# Replacements in a minibinder against a Brevibacterium helix-turn-helix protein

The surface this binder covers is a largely helical face of a Brevibacterium helix-turn-helix protein, where hydrophobic side chains lie among charged ones and beside the C-terminal stretch. The binder is a 69-residue minibinder with three helices. All structures and binding outcomes here are computer predictions, not measurements.

Target: MTGDDDFLQAFAQRLQRLRRKTGLPQEQVAFRSGLSVSTYSQLERGRMGINIKRLPELAGALDCDIVDLFTDHHIDRSGLTDETPATRAQRLTGRLD

Starting binder: PPPPYRGGYYPFDVFSVAYLLMALEAGEPVERVIEREREWARRHGADPEELRILIEIARKFAARLAAAA

Backbone model:
């Protein structure tokens, strides 16, 4: 769980940096990516994950390549190395955007 | 624990990407990583678009690792 939180925080910080480069407020990134402002705000706060189907529109809204959502941050991998097929299945049933 | 995702479950989310990137950084060949995710998608009935997106990310990241070497 600690590694999950570290990953979400790194992802959130990356989103904020990318948005600041565009000059867009959170509301505009949410609108352009088809997300509610509340959902986008929670993503930027490290409070939630998101289905990968939403990533192309999110990258487009942030004027970046899809892989840029995940690069230029070191991903904290300590907690992520224990995933099993069972825990992966449980995680993927746990939260919807 | 957080509430269940509404509308069911997703075979892939941002953590799926995290684990994929970790495998590539550890030196696994990209085609081995892709095949593992393709099997996961098959077993769990993933939307083909989700798998396509994941493969795109994997190949782009692998190319960036090769360029940085």
């Amino acid at each position: 769980m600690t590694g999950d939180d570290d990953f979400l925080q790194a992802f959130a910080q990356r989103l904020q940096r990318l948005r600041r480069k565009t000059g867009l407020p959170q509301e505009q990134v949410a609108f352009r990516s088809g997300l509610s402002v509340s959902t986008y705000s929670q993503l930027e706060r490290g409070r939630m994950g998101i289905n990968i189907k939403r990533l192309p529109e999110l990258a487009g809204a942030l004027d970046c390549d899809i892989v840029d959502l995940f690069t230029d941050h070191h991903i904290d991998r300590s907690g992520l190395t224990d995933e099993t097929p069972a825990t992966r299945a449980q995680r993927l049933t746990g939260r919807l955007d | 624990p957080p509430p269940p995702y509404r509308g069911g479950y997703y075979p892939f989310d941002v953590f799926s990407v995290a684990y994929l990137l970790m495998a590539l950084e550890a030196g696994e060949p990209v085609e081995r990583v892709i095949e593992r995710e393709r099997e996961w998608a098959r077993r769990h009935g993933a939307d083909p678009e989700e798998l396509r997106i994941l493969i795109e990310i994997a190949r782009k990241f692998a190319a960036r690792l090769a360029a940085a070497a």

Initially, binder helix 1 lies over the target's F7, F11 and F70, helix 2 meets its R88, and helix 3 runs from its I52 to D68. Each trial changes the parent, meaning the best design so far.

## Trial 1: Y19F/I53Q/L54V

Introduced into the parent, Y19F/I53Q/L54V produces a large predicted loss in binding. Binder F19 keeps the tyrosine's contacts and adds target R88, while V54 still meets target I52. Binder Q53, however, leaves target I52 and K53, keeping only P56, and the binder shifts. A polar amide may suit this hydrophobic spot poorly, though the three replacements cannot be separated.

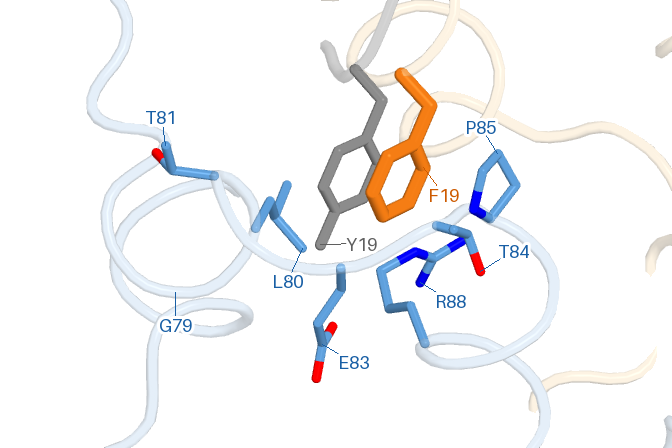
Y19F near target L80, E83 and R88, with the old side chain gray, the new one orange and target residues blue. These views use one predicted model apiece and draw its polar contacts as dashes; the discussion ignores those that don't recur across predictions.

## Trial 2: Y5Q

The predicted effect of Y5Q on binding is neutral. Neither side chain at this binder loop position makes lasting contact with the target, which probably explains the tolerance.

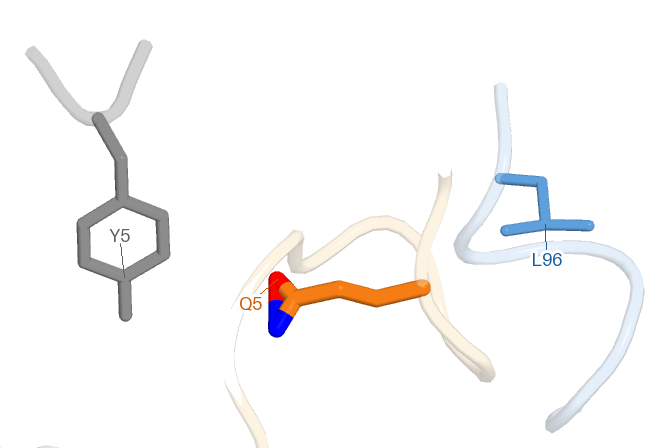
Y5Q near target L96, with the old binder overlaid on the new pose.

## Trial 3: W40P

If the binder acquires W40P, the complex is expected to be about as stable as before. The tryptophan in helix 2 rests against target R88, A89 and L92. Proline gives up all three and the binder shifts, so these contacts appear dispensable.

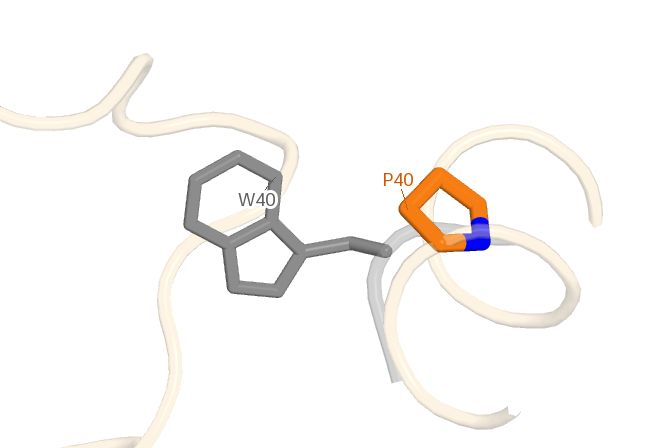
W40P, with the old binder overlaid on the new pose and no target residue close enough to draw.

## Trial 4: V14A/F15P/W40Y

With V14A/F15P/W40Y, the binder is predicted to bind much as before. In helix 1, A14 retains only target F7, losing the valine's other contacts and its backbone hydrogen bond to target I50. Binder P15 and Y40 merely graze the target. New contacts from binder I57 to target I52 and F70 may compensate.

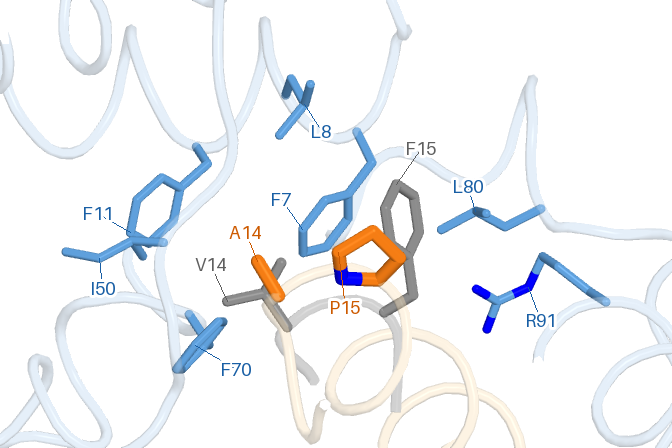
V14A/F15P near target F7, L8, F11 and I50.

## Trial 5: Y19R

Y19R produces no net change in predicted binding. In helix 1, the tyrosine's packing against target L80 and E83 gives way to a hydrogen bond from arginine to the backbone of target T81. The binder shifts, and evidently needs no ring here.

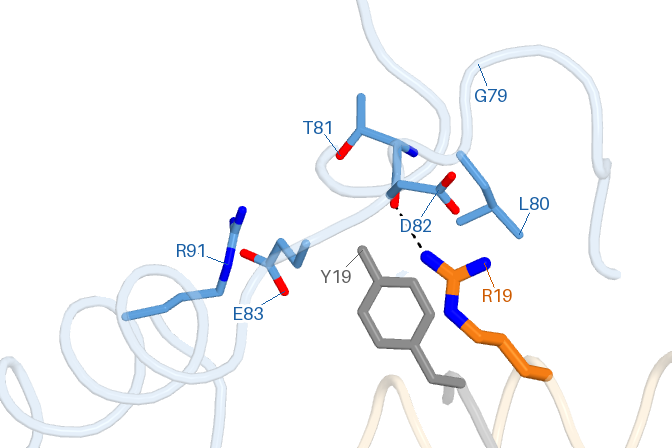
Y19R near target L80, T81 and E83.

## Trial 6: P2H

P2H is neutral for computed binding. The proline, in the binder's N-terminal loop, only brushes target G94, and histidine finds no lasting partner, so little seems at stake.

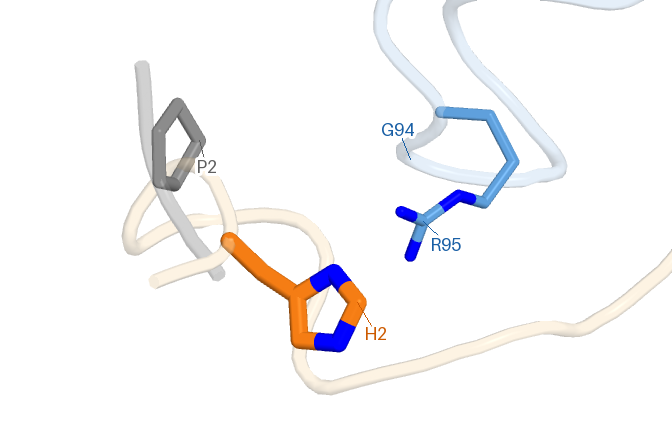
P2H near target G94 and R95.

## Trial 7: A23W

If the binder acquires A23W, the complex is predicted to be more stable. Neither residue at this helix 1 position steadily touches the target, so direct contact does not explain the gain. The effect may be indirect: the binder shifts, and its I57 gains target I52 and F70, although similar contacts arose in trial 4 without benefit. A23W is carried forward.

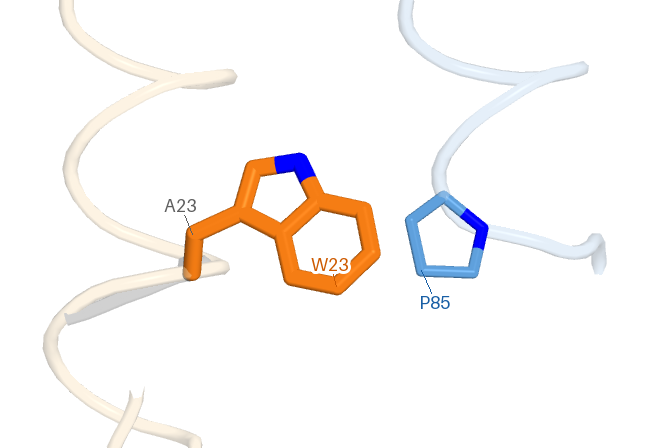
A23W near target P85, with the old binder overlaid on the new pose.

## Trial 8: F61Y

With F61Y, the binder is expected to hold the target about as tightly as before. This helix 3 ring stays against target V67 and now also reaches T71. The site seems to accommodate a hydroxyl without rewarding it.

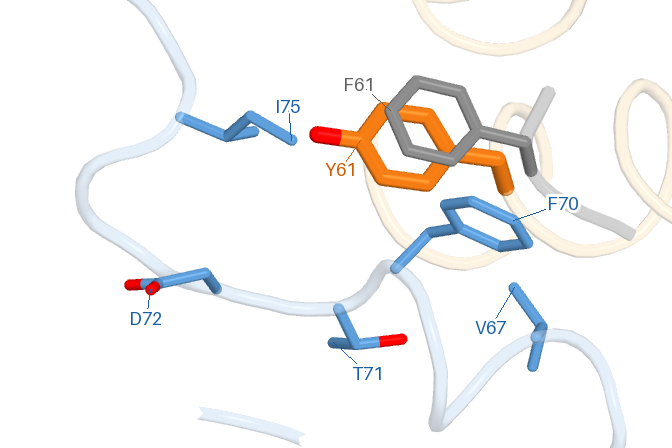
F61Y near target V67, F70 and T71.

## Trial 9: R64K

R64K produces a loss in predicted binding. The arginine in helix 3 forms a salt bridge with target D68, whereas lysine lies against target V67 and T71. The binder shifts, and its I57 leaves target F70. Charge alone appears insufficient, perhaps because arginine's longer reach and broad guanidinium group suit D68 better.

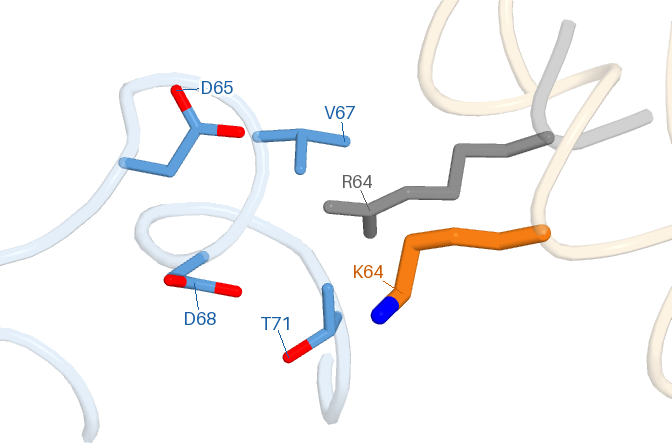
R64K near target V67, D68 and T71.

## Trial 10: G8P/F15L/W40Y

The modelled effect of G8P/F15L/W40Y on binding is neutral. Binder L15 preserves contact with target D4, F7 and L8, dropping only L92. Binder Y40 meets target R95 as the parent's tryptophan does, and P8 in the loop just grazes target T93. The interface changes little.

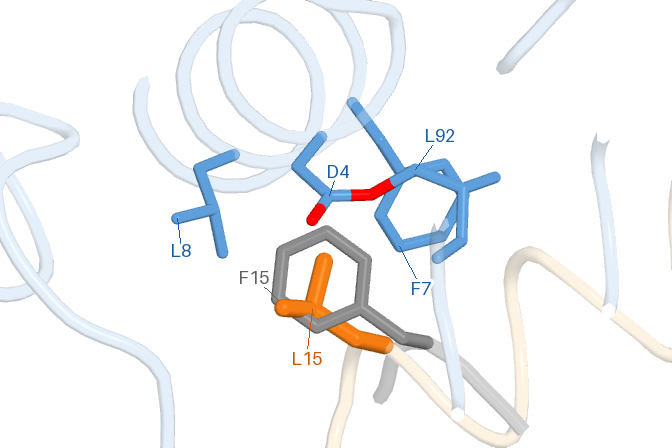
F15L near target D4, F7, L8 and L92.

## Trial 11: E49Y/I53V/K60S

If the binder acquires E49Y/I53V/K60S, the complex is expected to be far less stable. All three sit in helix 3. Y49 stays against target K53, but the shorter V53 loses it, and S60 cannot keep the salt bridge to target D65. Binder D47 also loses its salt bridge to target K53. Weaker charge pairing is a plausible cause, though no replacement is isolated.

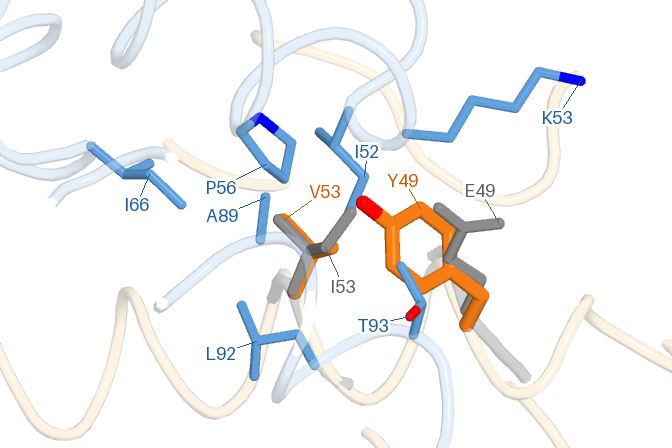
E49Y/I53V near target I52, K53 and P56, with the old binder overlaid on the new pose.

## Trial 12: E37F/L54M/K60N

With E37F/L54M/K60N, the binder is predicted to bind much more loosely. In helix 2, F37 trades a salt bridge with target R95 for contact with target P85. Binder M54 still meets target I52, while N60 keeps target V67 but loses D65. Losing that salt bridge again makes binder K60 look important, without proving it.

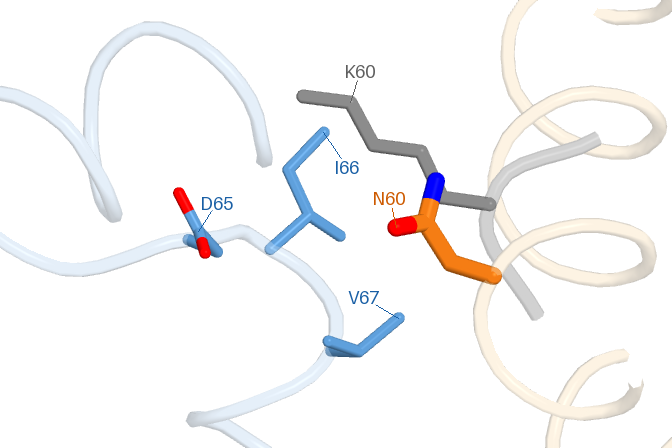
K60N near target D65, I66 and V67.

## Trial 13: I57V

I57V produces a loss in computed binding. From helix 3, isoleucine spans target I52, I66 and F70. Valine, one carbon smaller, reaches only I66, and the binder shifts. This hydrophobic patch probably needs the extra length.

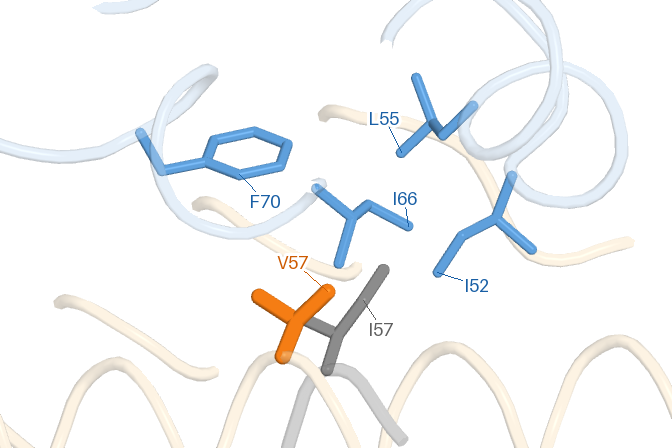
I57V near target I52, L55, I66 and F70.

## Trial 14: E50S/I53F/F61H

E50S/I53F/F61H is strongly unfavorable for predicted binding. In the parent's helix 3, E50 hydrogen-bonds to target N51, I53 sits among target I52, K53 and P56, and F61 covers target V67. The variant cannot be placed reliably, so its contacts are unknown. Crowding by F53 is only one possible explanation.

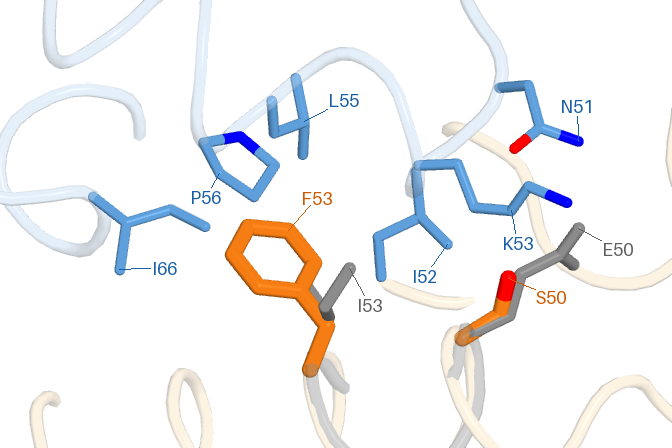
E50S/I53F near target N51, I52, K53 and P56, with the variant overlaid on the parent's pose.

## Trial 15: F15L/A18Y/E35R

If the binder acquires F15L/A18Y/E35R, the complex is predicted to be more stable. In helix 1, A18 touches only target F7, whereas Y18 lies against target F7, F11, F70 and H73 and hydrogen-bonds to the backbone of F11. Binder L15 keeps target D4, F7 and L8, and position 35 in helix 2 makes no lasting contact either way. A ring joining the target's aromatic cluster is the likeliest explanation, although A18Y is not tested alone. All three replacements are carried forward.

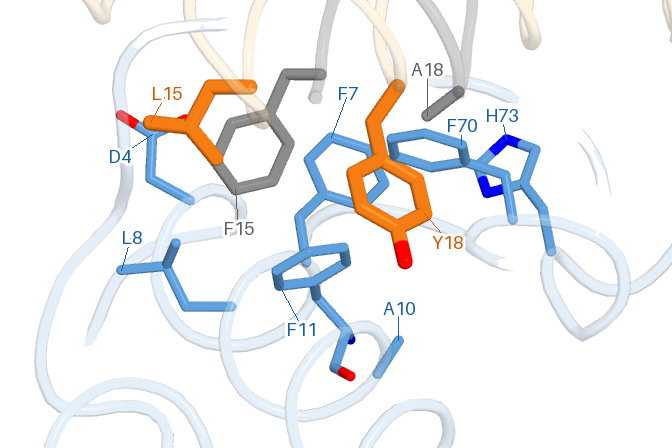
F15L/A18Y near target F7, F11, F70 and H73.

## Trial 16: L15F/Y18P/W23A

With L15F/Y18P/W23A, the binder is expected to bind more loosely. Binder P18 keeps only target F7, loses the hydrogen bond and may distort helix 1. Binder F15 leaves target F7, while A23 touches target P85, as W23 does in this parent. The result fits a role for Y18, but undoing A23W may also contribute.

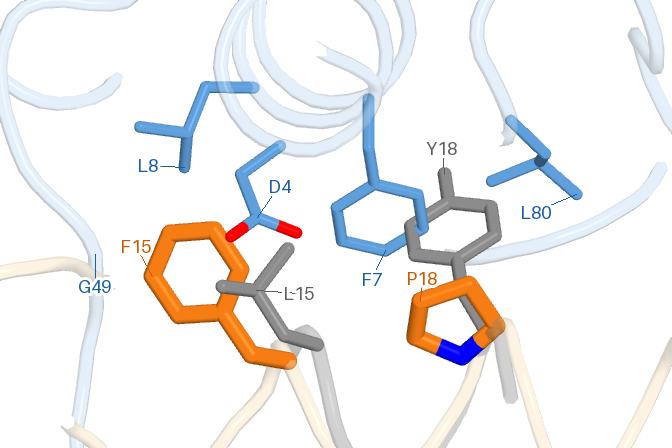
L15F/Y18P near target D4, F7 and L8, with the old binder overlaid on the new pose.

## The best design

The best design carries F15L/A18Y/A23W/E35R. It is predicted to bind far better than the start, with a confidently modelled interface.

Final binder: PPPPYRGGYYPFDVLSVYYLLMWLEAGEPVERVIRREREWARRHGADPEELRILIEIARKFAARLAAAA

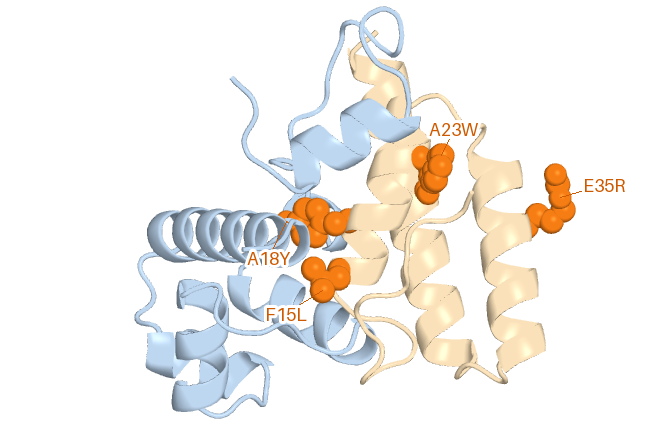
The final complex, with the target pale blue, the binder pale orange and side chains that differ from the start as orange spheres.

## What this target wants

The predictions favor hydrophobic coverage flanked by charge pairs. In binder helix 1, they favor tyrosine at 18 against target F7, F11 and F70, and tryptophan at 23, for unclear reasons. In helix 3, they favor I57 spanning target I52, I66 and F70, and R64 paired with target D68. Binder I53 and K60, the latter paired with target D65, also look worth keeping, though that evidence comes only from combined replacements.

The predictions argue against shortening binder I57 or substituting lysine for R64 and, less certainly, against proline at 18, removing the charge at 60, or changing the size or polarity of 53. Binder positions 2, 5, 19 and 40 appear more forgiving.